# Designing a nanobody against a Paenibacillus endospore appendage protein

The target is an endospore appendages core domain-containing protein from Paenibacillus.

Target sequence, possibly a single domain of the protein: MLASGRIFQRCGEAARIYYEAPDAPASAIVRIDNDTRCTMVVRIEQQRGRELGGTVEQGQQVSFAAPSLIRVKIECPGSSGICKGFYRIQLLR

Starting nanobody, numbered sequentially along its chain: QVQLQESGGGLVQAGGSLRLSCAASGNISSLLYVGWYRQAPGKEREFVAAIFDTGKINYADSVKGRFTISRDNAKNTVYLQMNSLKPEDTAVYYCASDAGDYWGQGTQVTVSS

Predicted starting complex, target first:
């Protein structure tokens, strides 16, 4: 099963939730595409294990393997502009 | 769980300097970034500076050349050295990171002419 959508927020805003598991956490591959100049800071909350995360620079696509995905949050520390891109969450069984 | 605490604000005359500290209660090297935002009365909160775990540093244009952000992992602290302060820099300064969605009390910086 695939969940996907646009990333769209102002640079400098507080982190925004783009995915939240509806019931139980799922094993998933999370891919983040950054189409903007602001660095994206991605946080992958898990029920079991440590939080995953990383930075996604302009033009990069980064994937995260999350065995027990609960939530995907993104913020874009920066002074101006629009932070935009795309997220894809491939749920595994 | 990493908690952040701001300090170092105060009253200073224009042209003066101040150094803000953002002390972490846990391992600061586990954070993807630590940054500073500020909010003046009646204005929107604005980005000031950030230092990322990669060592990359971003500054707002309004402070570039006057402010310097740095990180001391041994002390679990990020510093904001503010030089050539202007009355326009008067604001409450907030330390932020990827560790939470909450902004603390902040530290007041007041620059008199």

Every structure and effect described here comes from computational prediction rather than measurement.

1. Given asparagine in place of Asp53 and glycine in place of Thr54, the first candidate is expected to roughly equal the starting design in binding the target. Neither of these CDR2 positions holds a lasting contact with the target before or after, which probably explains the tolerance. The changes are not kept.

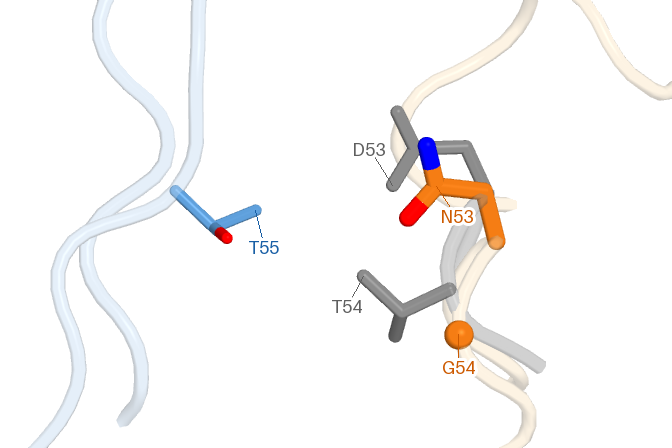
Asparagine and glycine in place of Asp53 and Thr54, near target Thr55, with old side chains gray, new ones orange and target residues blue. Here and below, any dashes link polar atoms that lie close in one sampled model; some don't hold up in repeat predictions, and the text doesn't count them.

2. With glutamine in place of Phe52, predicted binding goes down sharply. The CDR2 phenylalanine rests against the target's Thr39 and Pro77, whereas the candidate has no reliable bound arrangement. An aromatic ring suits the nonpolar face of a proline, and a flexible, polar amide is probably a poor substitute.

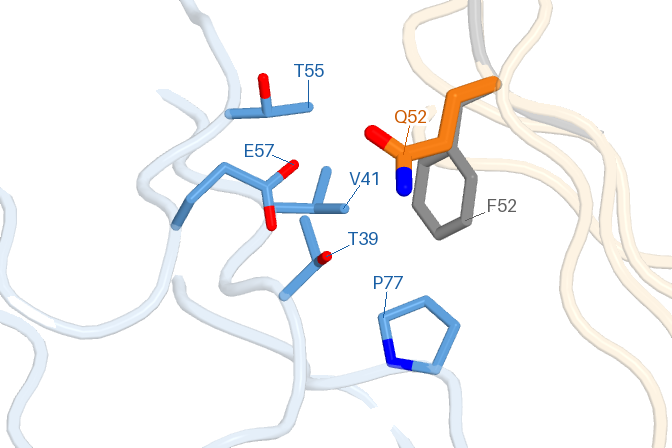
Glutamine in place of Phe52, overlaid on the earlier pose with target Thr39, Val41, Thr55, Glu57 and Pro77.

3. For serine in place of Asp101, predicted affinity is essentially unaltered. The CDR3 aspartate forms a salt bridge with target Lys73, and serine makes no persistent contact. This particular charge pair appears to contribute little, as is common when water competes for both partners. The starting design is retained.

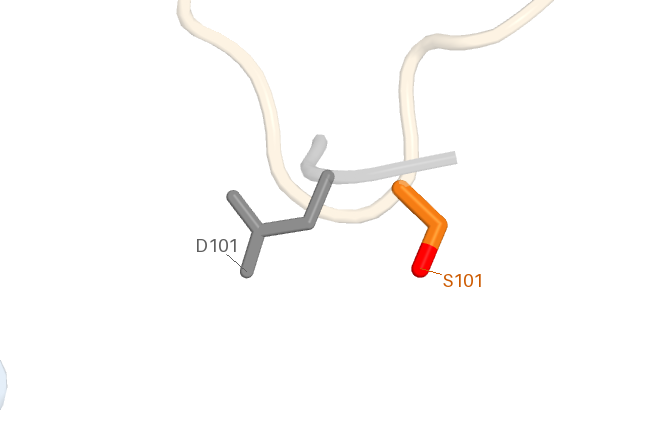
Serine in place of Asp101, with the earlier binder overlaid on the new pose and no target residue near enough to draw.

4. With alanine in place of Asn58 and asparagine in place of Asp98, modelled binding is largely unaffected. In CDR2, Asn58 only grazes target Thr39 and Pro77, so alanine gives up little. In CDR3, Asn98 loses the packing against target Arg43 but keeps the hydrogen bond to it, which comes from the binder's backbone and needs no acidic side chain. Neither change is kept.

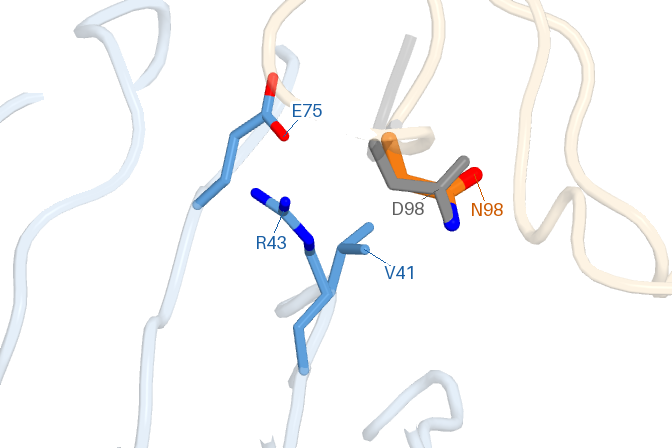
Asparagine in place of Asp98, with target Val41, Arg43 and Glu75.

5. Given isoleucine in place of Phe52 and proline in place of Ala99, the candidate is expected to bind far less well than the starting design. It cannot be placed on the target with confidence. Branched isoleucine may fit target Thr39 and Pro77 less well than a flat ring, and proline may distort CDR3 where Ala99 brushes target Arg43. The two effects cannot be separated.

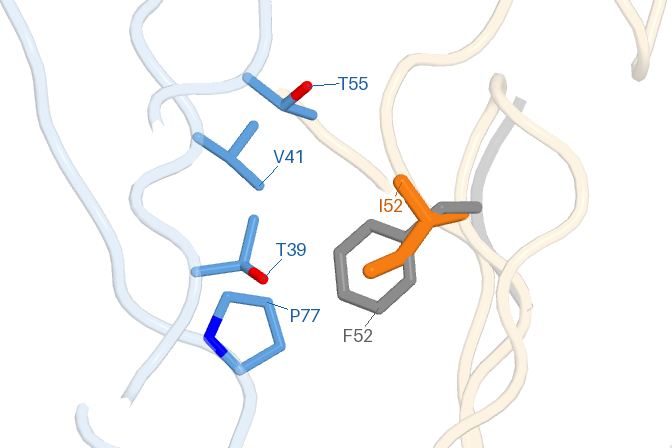
Isoleucine in place of Phe52, overlaid on the earlier pose with target Thr39, Val41, Thr55 and Pro77.

6. With isoleucine in place of Phe52 and tryptophan in place of Ala99, predicted binding drops steeply. Again no dependable complex emerges. Loss of the phenylalanine is the likely common cause with candidates 2 and 5, although a bulky tryptophan in CDR3 could do harm of its own.

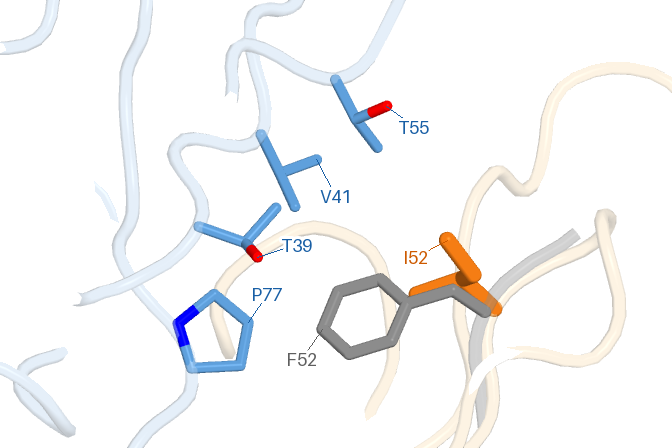
Isoleucine in place of Phe52 in this candidate, superimposed on the earlier pose beside target Thr39, Val41, Thr55 and Pro77.

7. For arginine in place of Tyr33, predicted affinity is severely compromised. The CDR1 tyrosine lies against target Val41, Glu75 and Pro77 and hydrogen bonds to Glu75. Arginine could in principle pair with that glutamate, yet the candidate finds no convincing pose. The site seems to need the ring's broad nonpolar surface along with a polar tip.

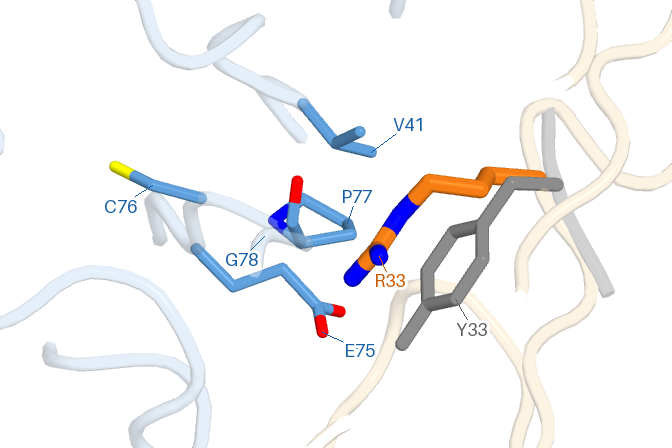
Arginine in place of Tyr33, overlaid on the earlier pose with target Val41, Glu75, Cys76, Pro77 and Gly78.

8. With valine in place of Tyr33 and asparagine in place of Ser97, modelled binding suffers greatly, and the binder's placement becomes uncertain. Ser97, in CDR3, only skims target Glu75. The tyrosine is the likelier loss, since valine has neither its reach nor its hydroxyl, but this pairing does not isolate it.

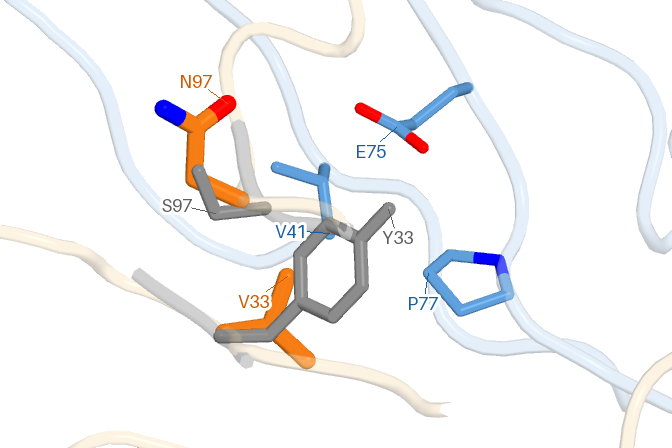
Valine and asparagine in place of Tyr33 and Ser97, overlaid on the earlier pose with target Val41, Glu75 and Pro77.

9. Given serine in place of Asp53 and glutamine in place of Ser97, the candidate is expected to far surpass the starting design in binding. Position 53 still makes no stable contact. The backbone hydrogen bond to target Arg43 passes from the binder's Asp98 to Gln97, binder Leu32 now also meets Arg43, and the backbone of binder Ala99 bonds to target Glu75. CDR3 appears to settle into a better fit, although this leaves Asp98 near the like charge of Glu75. Neither change is tested alone, and both carry forward into the best design so far.

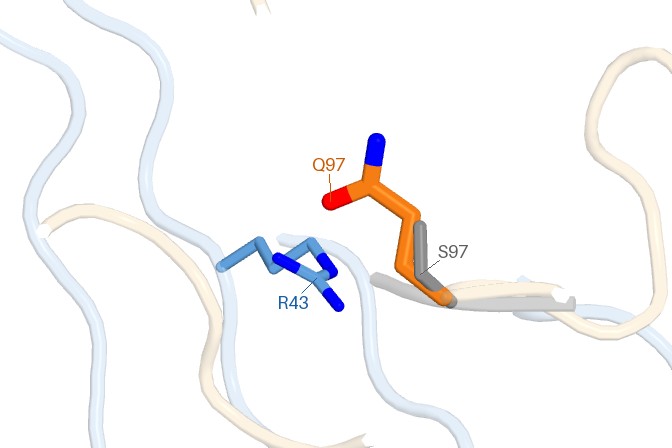
Glutamine in place of Ser97, with target Arg43.

10. With glutamate in place of Asp98, predicted binding goes up. Where aspartate sits close to the negative charge of target Glu75, glutamate forms salt bridges with target Arg43 and Lys73 and leans on Ala15 and Arg43. One extra methylene group apparently carries the same charge from a repulsive neighbor to attractive ones. This becomes the best design so far.

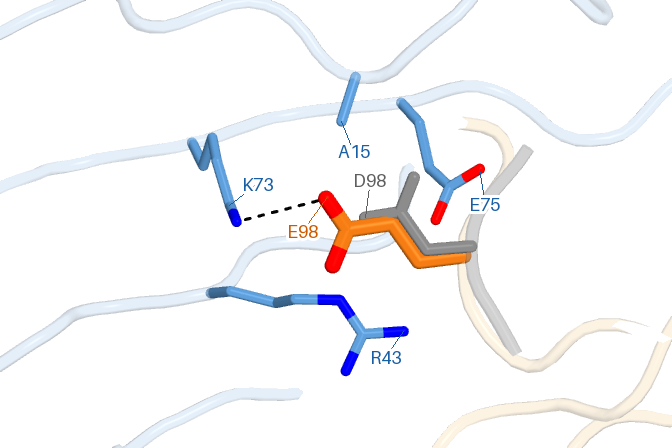
Glutamate in place of Asp98, with target Ala15, Arg43, Lys73 and Glu75.

11. For asparagine in place of Gln97, predicted affinity is about the same. Both residues hydrogen bond to target Arg43 through their backbone, so shortening the side chain plausibly costs little. This also supports tyrosine loss as the main problem in candidate 8. Gln97 stays.

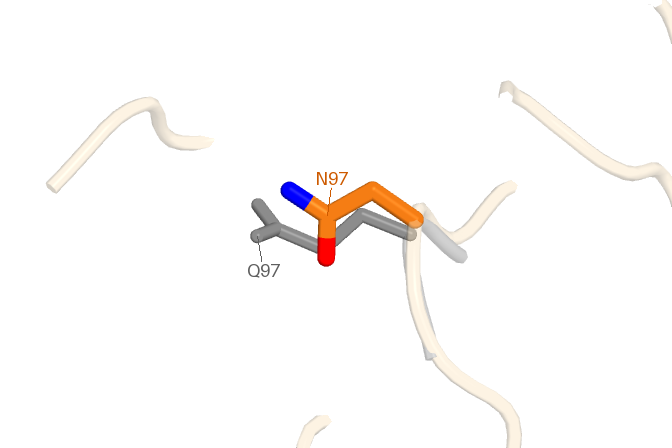
Asparagine in place of Gln97, with no target residue near enough to draw.

12. With lysine in place of Leu32 and tryptophan in place of Ala99, modelled binding suffers heavily, and no trustworthy pose remains. The CDR1 leucine covers target Val41, Arg43, Gly53 and Gly54, where lysine would bring a positive charge beside the arginine. The backbone of Ala99 bonds to target Ala15 and Glu75, a close approach that tryptophan may obstruct. Either change could be responsible.

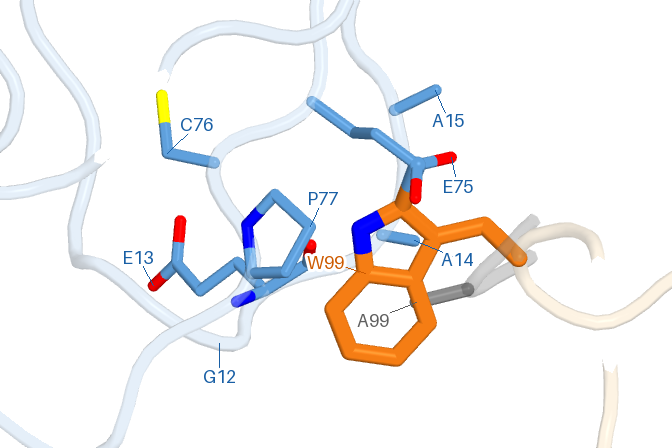
Tryptophan in place of Ala99, with target Gly12 to Ala15 and Glu75 to Pro77.

13. Given leucine in place of both Tyr33 and Phe52, the candidate is expected to fall far short of the best design so far in binding. Leu33 keeps target Pro77 but loses Val41 and Glu75, including the hydrogen bond. Leu52 keeps target Thr39 but loses Val41 and Pro77. New packing of binder Asn58 on Pro77 does not compensate, suggesting that hydrophobicity alone cannot replace the pair of rings.

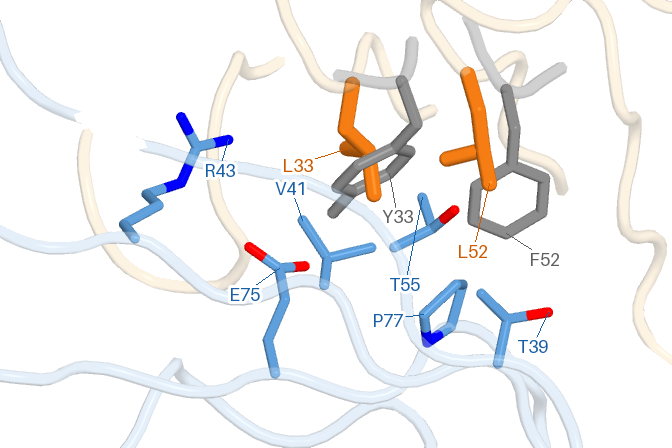
Leucines in place of Tyr33 and Phe52, with target Thr39, Val41, Arg43, Thr55, Glu75 and Pro77.

14. With proline in place of Leu32 and methionine in place of Ala99, predicted binding falls sharply. Of the leucine's target partners, proline retains only Val41. Methionine lies along target Glu13 and Ala14 and keeps the backbone bond to Glu75, but not the one to Ala15. These losses probably outweigh the new contacts, which include a hydrogen bond from the binder's framework Tyr37 to Glu75.

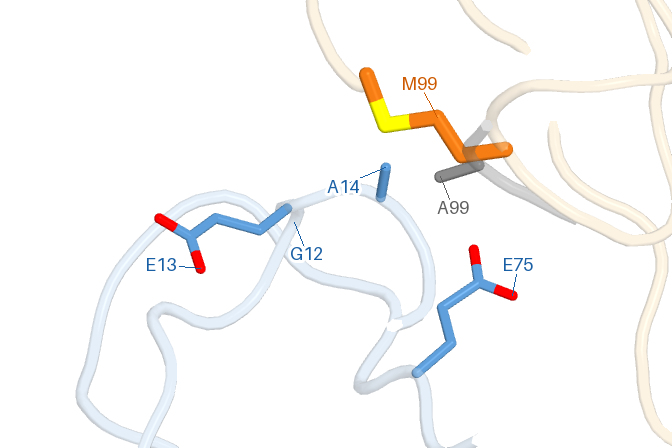
Methionine in place of Ala99, with target Gly12, Glu13, Ala14 and Glu75.

15. For proline in place of Tyr59 and asparagine in place of Ala99, predicted affinity is improved. Asn99 preserves the backbone bonds to target Ala15 and Glu75, rests on Ala14 and adds a hydrogen bond to the backbone of Gly12. A small amide seems well suited to this target loop. Position 59, in CDR2, has no lasting contact either way, but nearby framework Asp61 gains a backbone bond to target Ser79, so proline may help indirectly. Both changes join the best design so far.

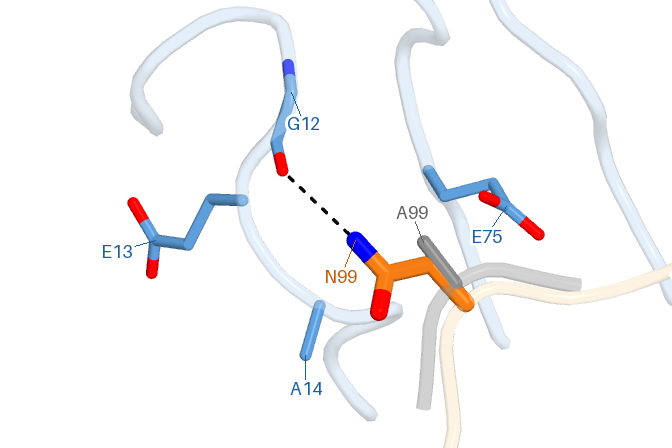
Asparagine in place of Ala99, with target Gly12, Glu13, Ala14 and Glu75.

16. With phenylalanine in place of Leu32 and threonine in place of Asn99, modelled binding suffers badly. Phenylalanine keeps the leucine's partners and also reaches target Glu51 and Leu52. Threonine adds a hydrogen bond to target Glu75 but loses those to Gly12 and Ala15, while binder Asp61 lets go of target Ser79 and Ser80. The larger ring may shift the binder, or the branched threonine may unsettle CDR3; either way, the added packing does not make up the loss.

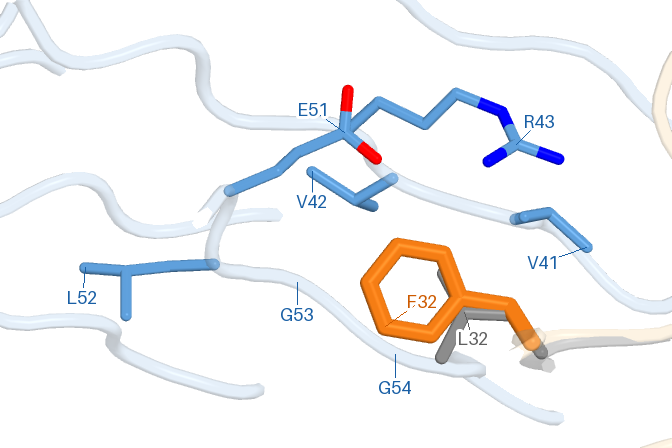
Phenylalanine in place of Leu32, with target Val41 to Arg43 and Glu51 to Gly54.

17. Given methionine in place of Phe52 and arginine in place of Glu98, the candidate is expected to fall short of the best design so far in binding. Arginine forms a salt bridge with target Glu51 but faces like charges at Arg43 and Lys73. Methionine holds target Thr39 and Pro77 while losing Val41, and binder Lys56 loses its hydrogen bond to Thr39. The retained packing and new salt bridge may explain why the decline is milder than in other candidates lacking Phe52.

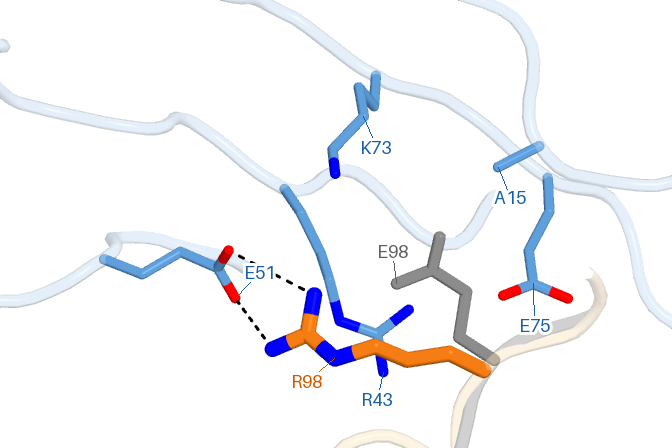
Arginine in place of Glu98, with target Ala15, Arg43, Glu51, Lys73 and Glu75.

18. With tyrosine in place of Phe52 and aspartate in place of Asn99, predicted binding goes down steeply. There is no reliable complex from which to read a cause. The added hydroxyl may not fit against target Thr39, Val41 and Pro77, or aspartate may be repelled by target Glu75 while lacking asparagine's side-chain hydrogen bond donor.

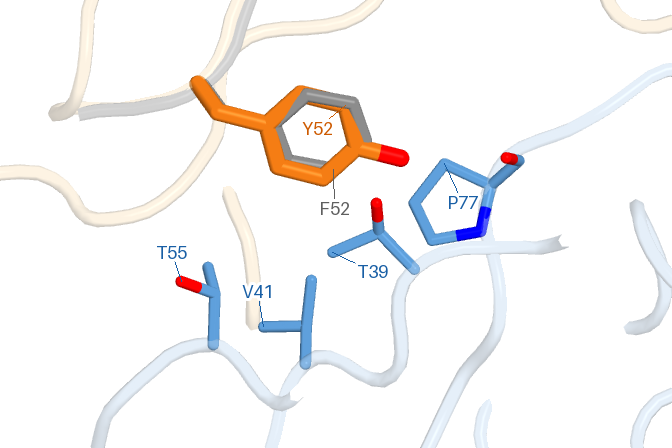
Tyrosine in place of Phe52, overlaid on the earlier pose with target Thr39, Val41, Thr55 and Pro77.

The best design overall is candidate 15, which carries Ser53, Pro59, Gln97, Glu98 and Asn99. Its interface is modelled with confidence, and it is predicted to bind far better than the starting nanobody.

Final sequence: QVQLQESGGGLVQAGGSLRLSCAASGNISSLLYVGWYRQAPGKEREFVAAIFSTGKINPADSVKGRFTISRDNAKNTVYLQMNSLKPEDTAVYYCAQENGDYWGQGTQVTVSS

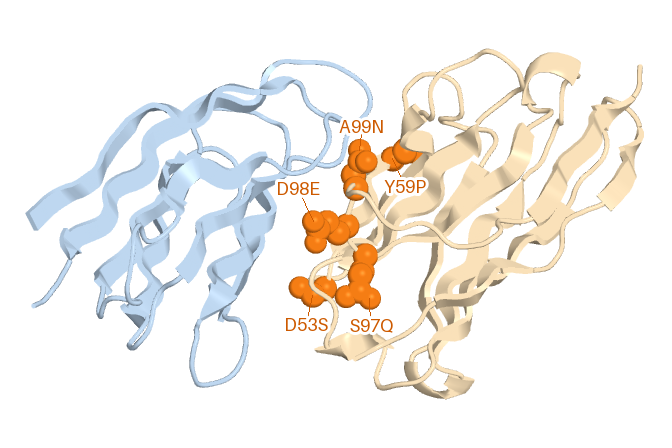
The final complex, with the target pale blue, the binder pale orange and side chains that differ from the start as orange spheres.

For this target, the predictions favor a binder whose Tyr33 and Phe52 rings cover target Val41 and Pro77, with the tyrosine also bonding to Glu75. Leucine appears to suit the neighboring binder position 32, although its replacements always come with a change at 99. Around this core, binder Phe47, Asn58 and Asp61 meet the target loop from Pro77 to Ser80, and binder Lys56 engages target Thr39 and Glu57.

In CDR3, the predictions favor glutamine or asparagine at 97, a glutamate at 98 to reach target Arg43 and Lys73, and a compact residue at 99, preferably asparagine, that preserves backbone pairing with target Ala15. They argue against replacing either aromatic ring and, less certainly because the changes are paired, against a positive charge at 98 or a bulky, branched, rigid or acidic residue at 99.